# Recognition of a Gemmiger DUF6514 family protein by a minibinder

The surface covered by the binder on this target, a DUF6514 family protein from Gemmiger, consisted of β-strands, their adjoining loops and the side of a helix. It mixed nonpolar side chains with charged ones.

Target sequence: MSIFSCTYRITIQKKQVKIVYIYRAVRQELSTPETGPYATFGILALRLEAGQWQKVCLIADVSTSRSFAADLADRCTAGQLDPRQLNDVIEDALAF

Starting binder sequence: MSIIEKVLSVQEFESEEAREDFKDILKGLLGAMDYLEEEDDSPEDFEALLDRIFEILVKQMDSEKYQEKAREGYKIFKKYLS

The binder initially met this surface mainly with its second and third helices. Each step made one or more replacements in the parent sequence, meaning the best design up to that point. All structures and binding outcomes described here were computed, and none came from an experiment.

## Step 1: L29G, M61F and D62N

Binder Leu29, in helix 2, grazed target Trp53, while loop residues Met61 and Asp62 had no stable partner. Against the parent sequence, the variant was predicted to bind more weakly. It could not be placed reliably on the target. Glycine may have destabilized the helix, but the replacements were not separated.

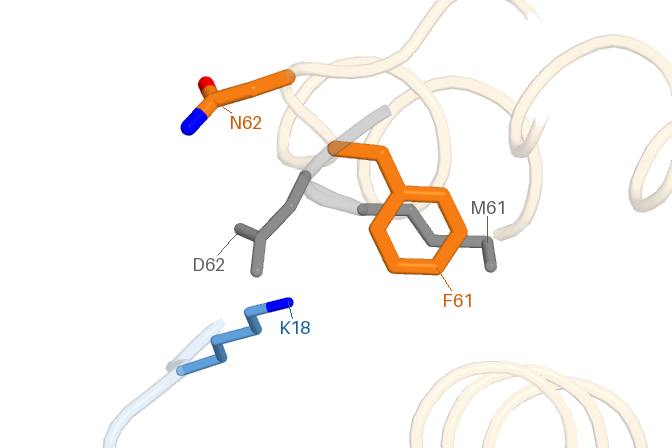
M61F and D62N near target Lys18, overlaid on the parent pose, with old side chains gray, new ones orange and target residues blue. Here and below, any dashes link polar atoms that lie close in one sampled model; the text follows the consensus of the predictions, so the two can differ.

## Step 2: I53W

Binder Ile53, in helix 3, rested against target Ile22 and Trp53. With tryptophan in its place, recognition was expected to deteriorate. No dependable binding arrangement emerged, suggesting that the indole ring was too large for the space.

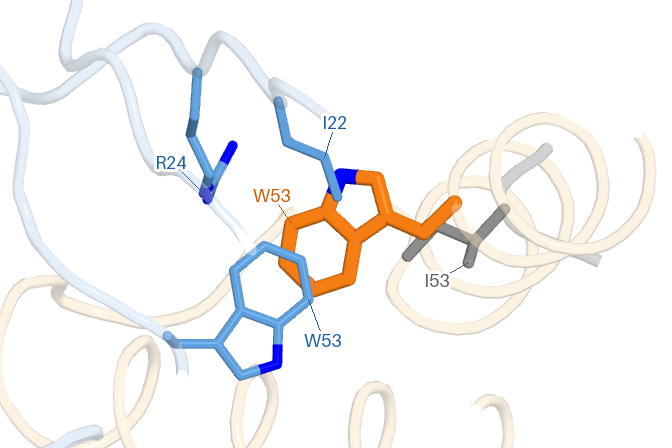
I53W beside target Ile22, Arg24 and Trp53.

## Step 3: G31L, R52Y and D62W

Binder Gly31, in helix 2, brushed target Trp53; Arg52, in helix 3, formed a salt bridge with target Asp74; and Asp62 was unengaged. For this variant, modelled binding deteriorated. Its placement was uncertain, so loss of the charge pair was only one possible cause.

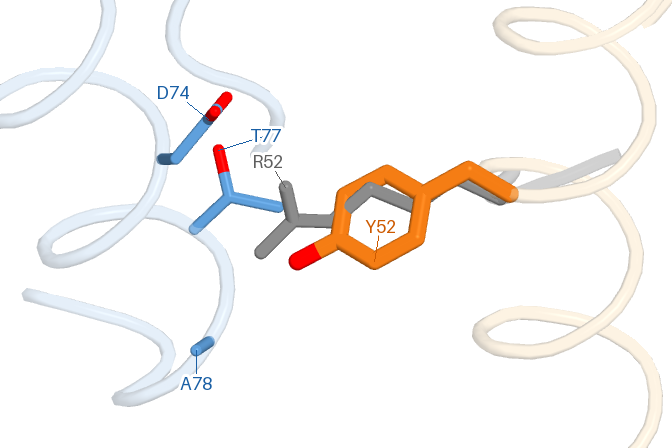
R52Y overlaid on the parent pose, with target Asp74, Thr77 and Ala78.

## Step 4: A32L, I53E and Q60K

Binder Ala32 lay against target Trp53, and Ile53 against target Ile22 and Trp53, while Gln60 made a backbone hydrogen bond to target Lys18. The replacements produced weaker predicted binding and no well-defined complex. Putting a carboxylate among nonpolar groups was a plausible penalty.

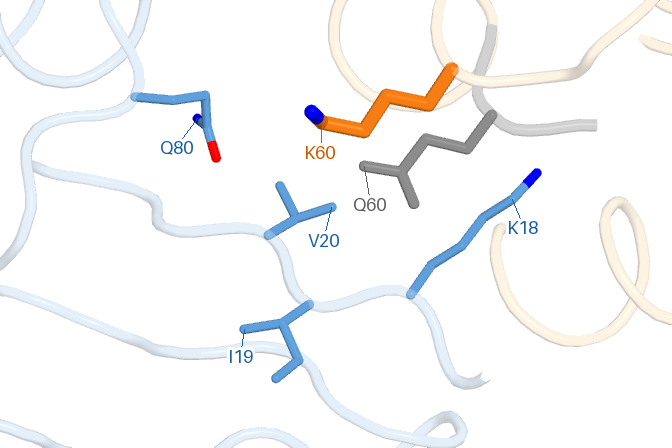
Q60K with target Lys18, Ile19, Val20 and Gln80.

## Step 5: A32G

Binder Ala32, in helix 2, packed against target Trp53. Compared with the parent sequence, the glycine variant was predicted to bind more tightly, and it was carried forward. The binder shifted, leaving Gly32 only grazing the ring. Its Leu36 gained packing with target Trp53 and a backbone hydrogen bond to target Arg24, while its Tyr35 lost a hydrogen bond to the backbone of target Trp53. Removing the methyl group apparently let the helix settle differently.

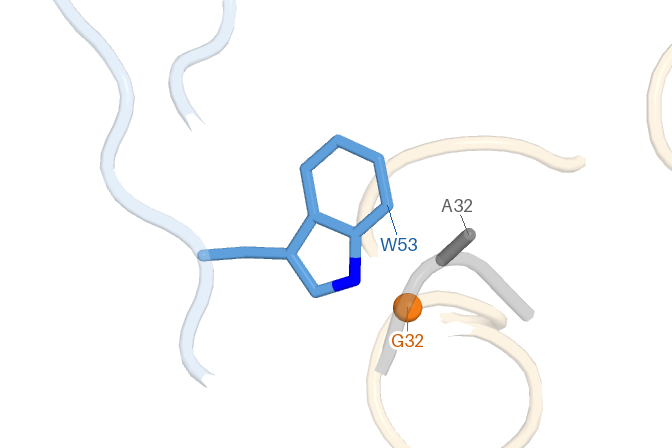
A32G beside target Trp53.

## Step 6: A18G, D24T and M33Y

Of these helix 2 residues, Asp24 skimmed target Gly51, and Ala18 and Met33 made no lasting contact. With all three replaced, recognition was expected to improve, and the variant became the parent sequence. Binder Thr24 now rested on target Ala50, and Leu36 gained packing against target Arg24. Threonine's methyl group may have suited alanine better than a carboxylate did, although its contribution was not isolated.

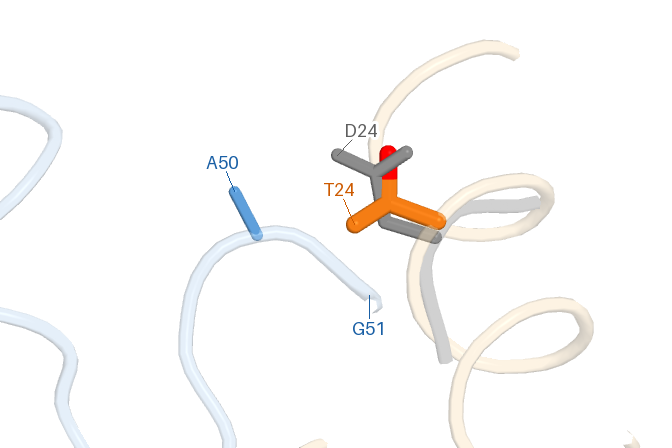
D24T with target Ala50 and Gly51.

## Step 7: L36P and I56L

Binder Leu36 touched target Arg24, Leu46 and Trp53, and Ile56, in helix 3, touched target Val20. For this variant, computed binding deteriorated sharply, and no reliable orientation was found. Proline, which constrains the backbone and lacks an amide hydrogen, may have disrupted both the packing and the backbone hydrogen bond at position 36.

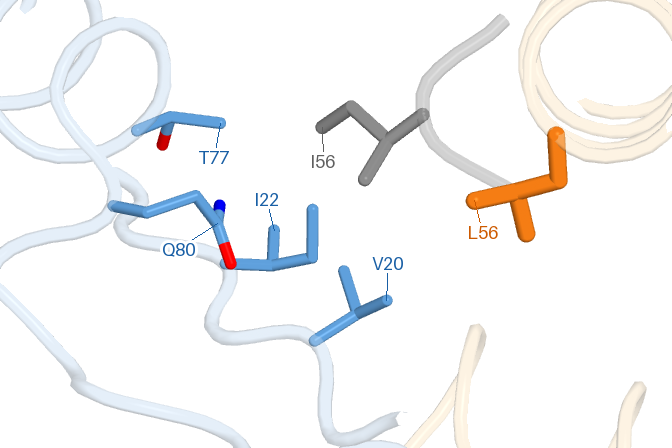
I56L overlaid on the parent pose, with target Val20, Ile22, Thr77 and Gln80.

## Step 8: D21E and I56L

Binder Asp21, in helix 2, no longer had a stable partner, while Ile56 lay on target Val20. The pair produced tighter predicted binding, and both replacements were kept. Glu21 formed a salt bridge with target Lys18, and Leu56 reached target Gln80 as well as Val20. Binder Arg52 gained packing with target Thr77, and Gln60 a hydrogen bond to the backbone of target Ile19. Glutamate's length and leucine's different branching may both have helped. The result also pointed to proline as the liability in step 7.

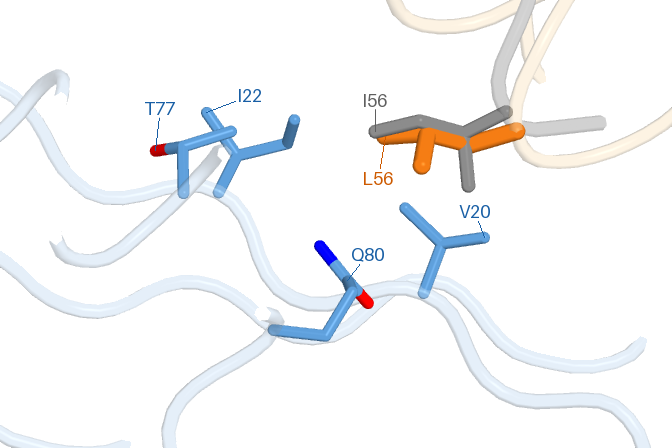
I56L among target Val20, Ile22, Thr77 and Gln80.

## Step 9: K27T, G31L and I53F

Binder Lys27 and Gly31 lightly touched target Gly51 and Trp53, respectively, and Ile53 sat against target Ile22 and Trp53. Relative to the parent sequence, the variant was predicted to bind far more weakly. It had no convincing placement, possibly because of added bulk at binder position 31 or 53.

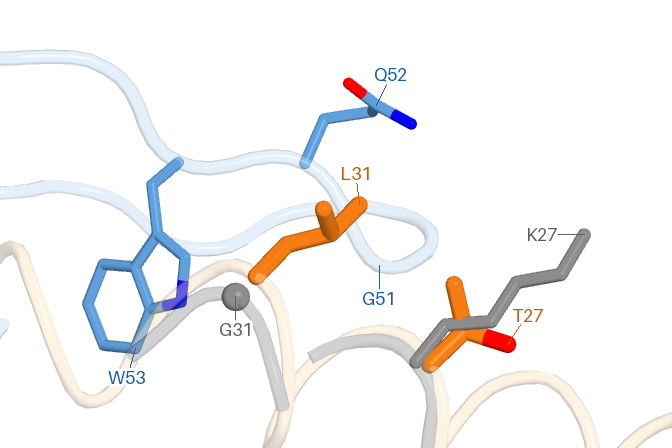
G31L and K27T overlaid on the parent pose, with target Gly51, Gln52 and Trp53.

## Step 10: G28H, L36F and D40W

Binder Gly28 and Leu36 made backbone hydrogen bonds to target Trp53 and Arg24, respectively, and loop residue Asp40 paired with target Arg27 and Arg66. With these replacements, recognition was expected to deteriorate greatly. No trustworthy complex resulted; crowding by the rings and loss of the negative charge were both plausible causes.

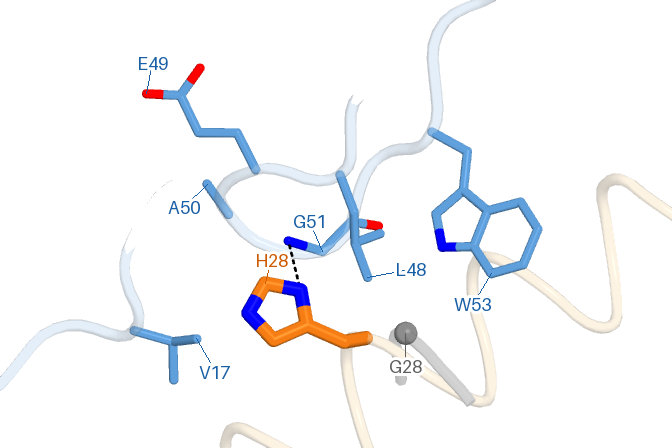
G28H near target Leu48, Ala50, Gly51 and Trp53.

## Step 11: G28A, R52A and L56Q

Binder Gly28 hydrogen-bonded to target Trp53, Arg52 engaged target Asp74 and Thr77, and Leu56 covered target Val20 and Gln80. For this variant, predicted binding deteriorated markedly. Ala28 kept the hydrogen bond and touched target Leu48, while Gln56 kept its packing and bonded to the backbone of target Thr77. However, Ala52 made no lasting contact, and the binder lost the links from Glu21, Thr24 and Gln60 to target Lys18, Ala50 and Ile19, respectively. The losses seemingly outweighed the gains.

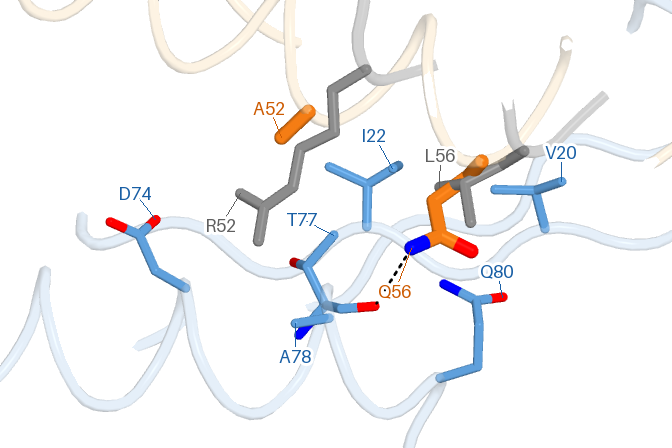
L56Q and R52A with target Val20, Asp74, Thr77 and Gln80.

## Step 12: G31M

Binder Gly31 only brushed target Trp53. Methionine there produced weaker computed binding. It merely skimmed target Gly51 and Trp53, while binder Tyr35 lost its packing with target Leu46, and Asp40 its salt bridges to target Arg27 and Arg66. The side chain may have nudged the helix and the following loop out of position.

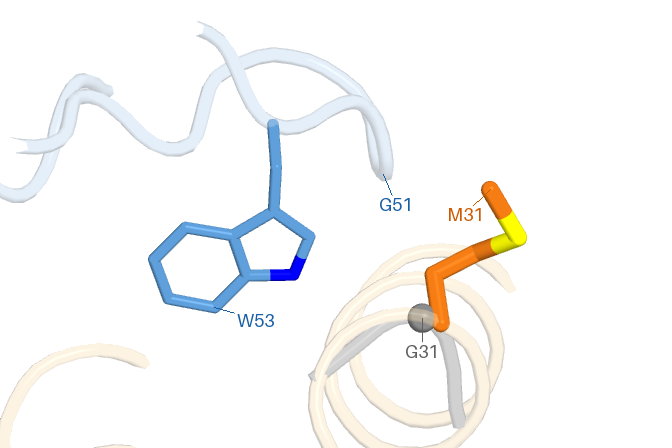
G31M beside target Gly51 and Trp53.

## Step 13: L36P, E38A and D62E

Binder Leu36 bonded to target Arg24 and lay on target Leu46 and Trp53. In the binder's loops, Glu38 grazed target Arg24 and Val26, and Asp62 now paired with target Lys18. Against the parent sequence, the variant was predicted to bind more weakly. Pro36 and Glu62 held no stable contacts, and Ala38 scarcely met target Arg24. Binder Glu37 gained packing with target Val26, but Asp40 parted from target Arg27, and Gln60 from target Ile19. These scattered losses probably added up.

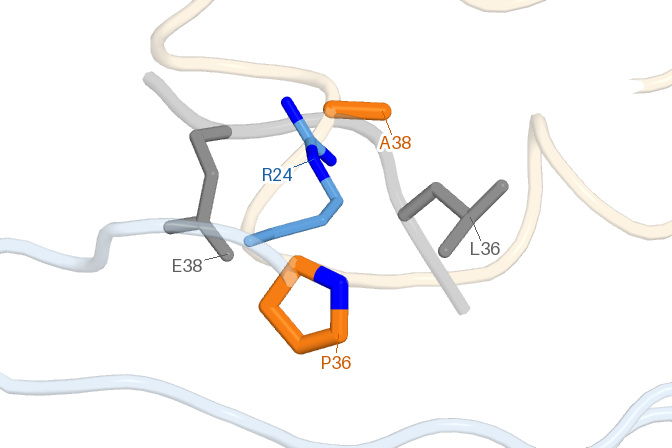
L36P and E38A near target Arg24, with the old binder laid onto the new pose.

## Step 14: I53F

Binder Ile53 still nestled against target Ile22 and Trp53. With phenylalanine as the sole replacement, recognition was expected to deteriorate severely. As with tryptophan, the binder could not be positioned with confidence, suggesting that the site had no room for an aromatic ring.

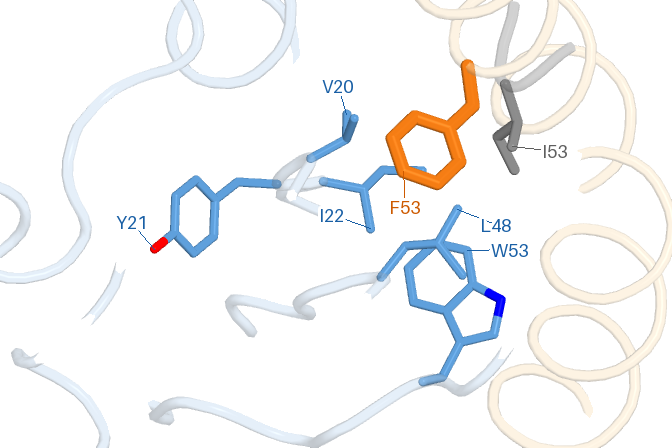
I53F among target Val20, Ile22, Leu48 and Trp53.

## Step 15: G31F

Binder Gly31 made only glancing contact with target Trp53. For the phenylalanine variant, modelled binding deteriorated. The two rings hardly met, and binder Leu36, Asp40 and Asp41 lost interactions with target Leu46, Arg27 and Arg24, respectively. As with methionine, bulk here seemed to disturb contacts farther along the chain.

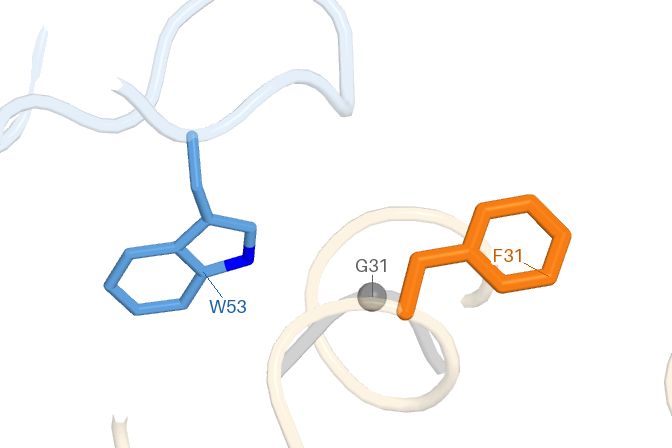
G31F beside target Trp53.

## Step 16: D34P

Binder Asp34, in helix 2, had no persistent contact with the target. Proline there produced tighter predicted binding and entered the parent sequence. It made no stable contact either, and packing was lost between binder Leu36 and target Leu46, and between binder Arg52 and target Thr77. The contacts did not explain the gain.

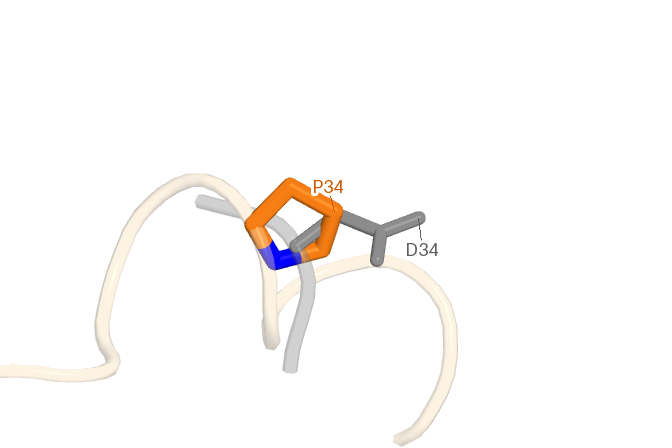
D34P, with no target residue near enough to be drawn.

## Step 17: D40G and L49F

Binder Asp40 bridged target Arg27 and Arg66, and Leu49, in helix 3, leaned on target Arg24. Compared with the parent sequence, the variant was predicted to bind much more weakly. Phe49 reached target Ile22 as well as Arg24, but Gly40 was disengaged, and binder Leu36 lost its hydrogen bond to target Arg24 and its packing with target Trp53. The missing charge, the larger side chain or both could have been responsible.

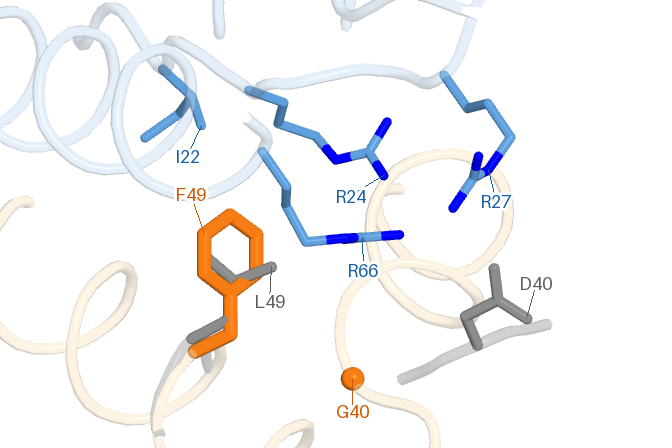
L49F and D40G with target Ile22, Arg24, Arg27 and Arg66.

## Step 18: K27I, L36E and L56V

Binder Lys27 skimmed target Gly51, Leu36 engaged target Arg24 and Trp53, and Leu56 lay on target Val20 and Gln80. With these replacements, recognition was expected to deteriorate greatly. No reliable arrangement was obtained. Trading one leucine for a charged residue and the other for a shorter one may have eroded the nonpolar packing.

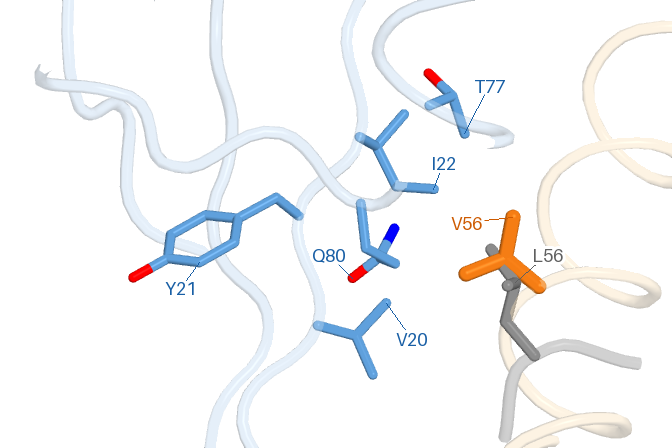
L56V with target Val20, Ile22, Thr77 and Gln80.

## Step 19: L36V and S82N

Binder Leu36 packed against target Arg24 and Trp53, while the terminal Ser82 had no stable partner. For this variant, predicted binding deteriorated. Val36 kept its contact with target Trp53 and its backbone hydrogen bond to target Arg24 but no longer packed against that arginine. Since Asn82 remained unengaged, valine's shorter reach was the likelier cause.

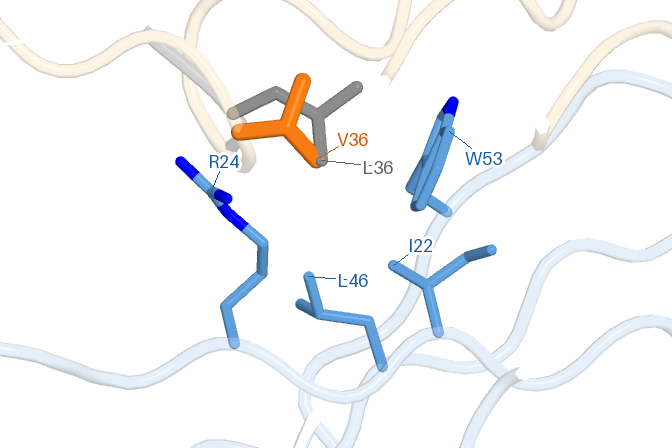
L36V with target Ile22, Arg24, Leu46 and Trp53.

## The resulting design

The best design came from step 16 and carried A18G, D21E, D24T, A32G, M33Y, D34P and I56L. It was predicted to bind far better than the starting design, with a confidently modelled interface.

Final binder sequence: MSIIEKVLSVQEFESEEGREEFKTILKGLLGGYPYLEEEDDSPEDFEALLDRIFELLVKQMDSEKYQEKAREGYKIFKKYLS

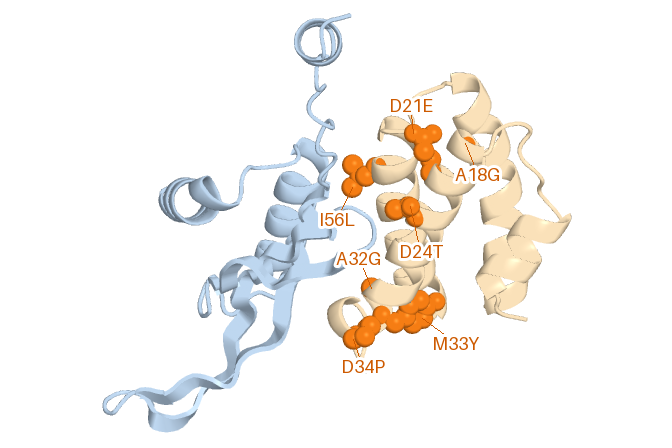
The final complex, with the target pale blue, the binder pale orange and side chains that differ from the start as orange spheres.

## What the predictions favored

The predictions favored medium-sized aliphatic side chains over the target's strands. Binder Ile53 met target Ile22 and Trp53, and Leu36 met target Arg24 and Trp53. Binder Leu49 lay on target Arg24, while Leu56 and Leu57 shared target Val20. Aromatic replacements at binder position 53 were unfavorable on their own, and every variant that replaced Leu36 fared worse, although each also carried other changes.

Where helix 2 passed target Trp53, small residues were preferred. Glycine did better than alanine at binder position 32, and better than methionine or phenylalanine at 31. Binder Gly28, never replaced alone, supplied a backbone hydrogen bond, and Tyr35 laid its ring against target Leu46, Trp53 and Lys55.

Around this core, the favored design matched the target's basic residues with acids: binder Glu21 and Asp62 for target Lys18, Asp40 for target Arg27 and Arg66, and Asp41 for target Arg24. Binder Arg52 and Gln60 hydrogen-bonded to the target's backbone, and Thr24 rested on target Ala50, although none of these peripheral roles was tested singly. Overall, the predictions favored keeping these polar partners, and avoiding both extra bulk beside target Trp53 and charge at the nonpolar contact positions.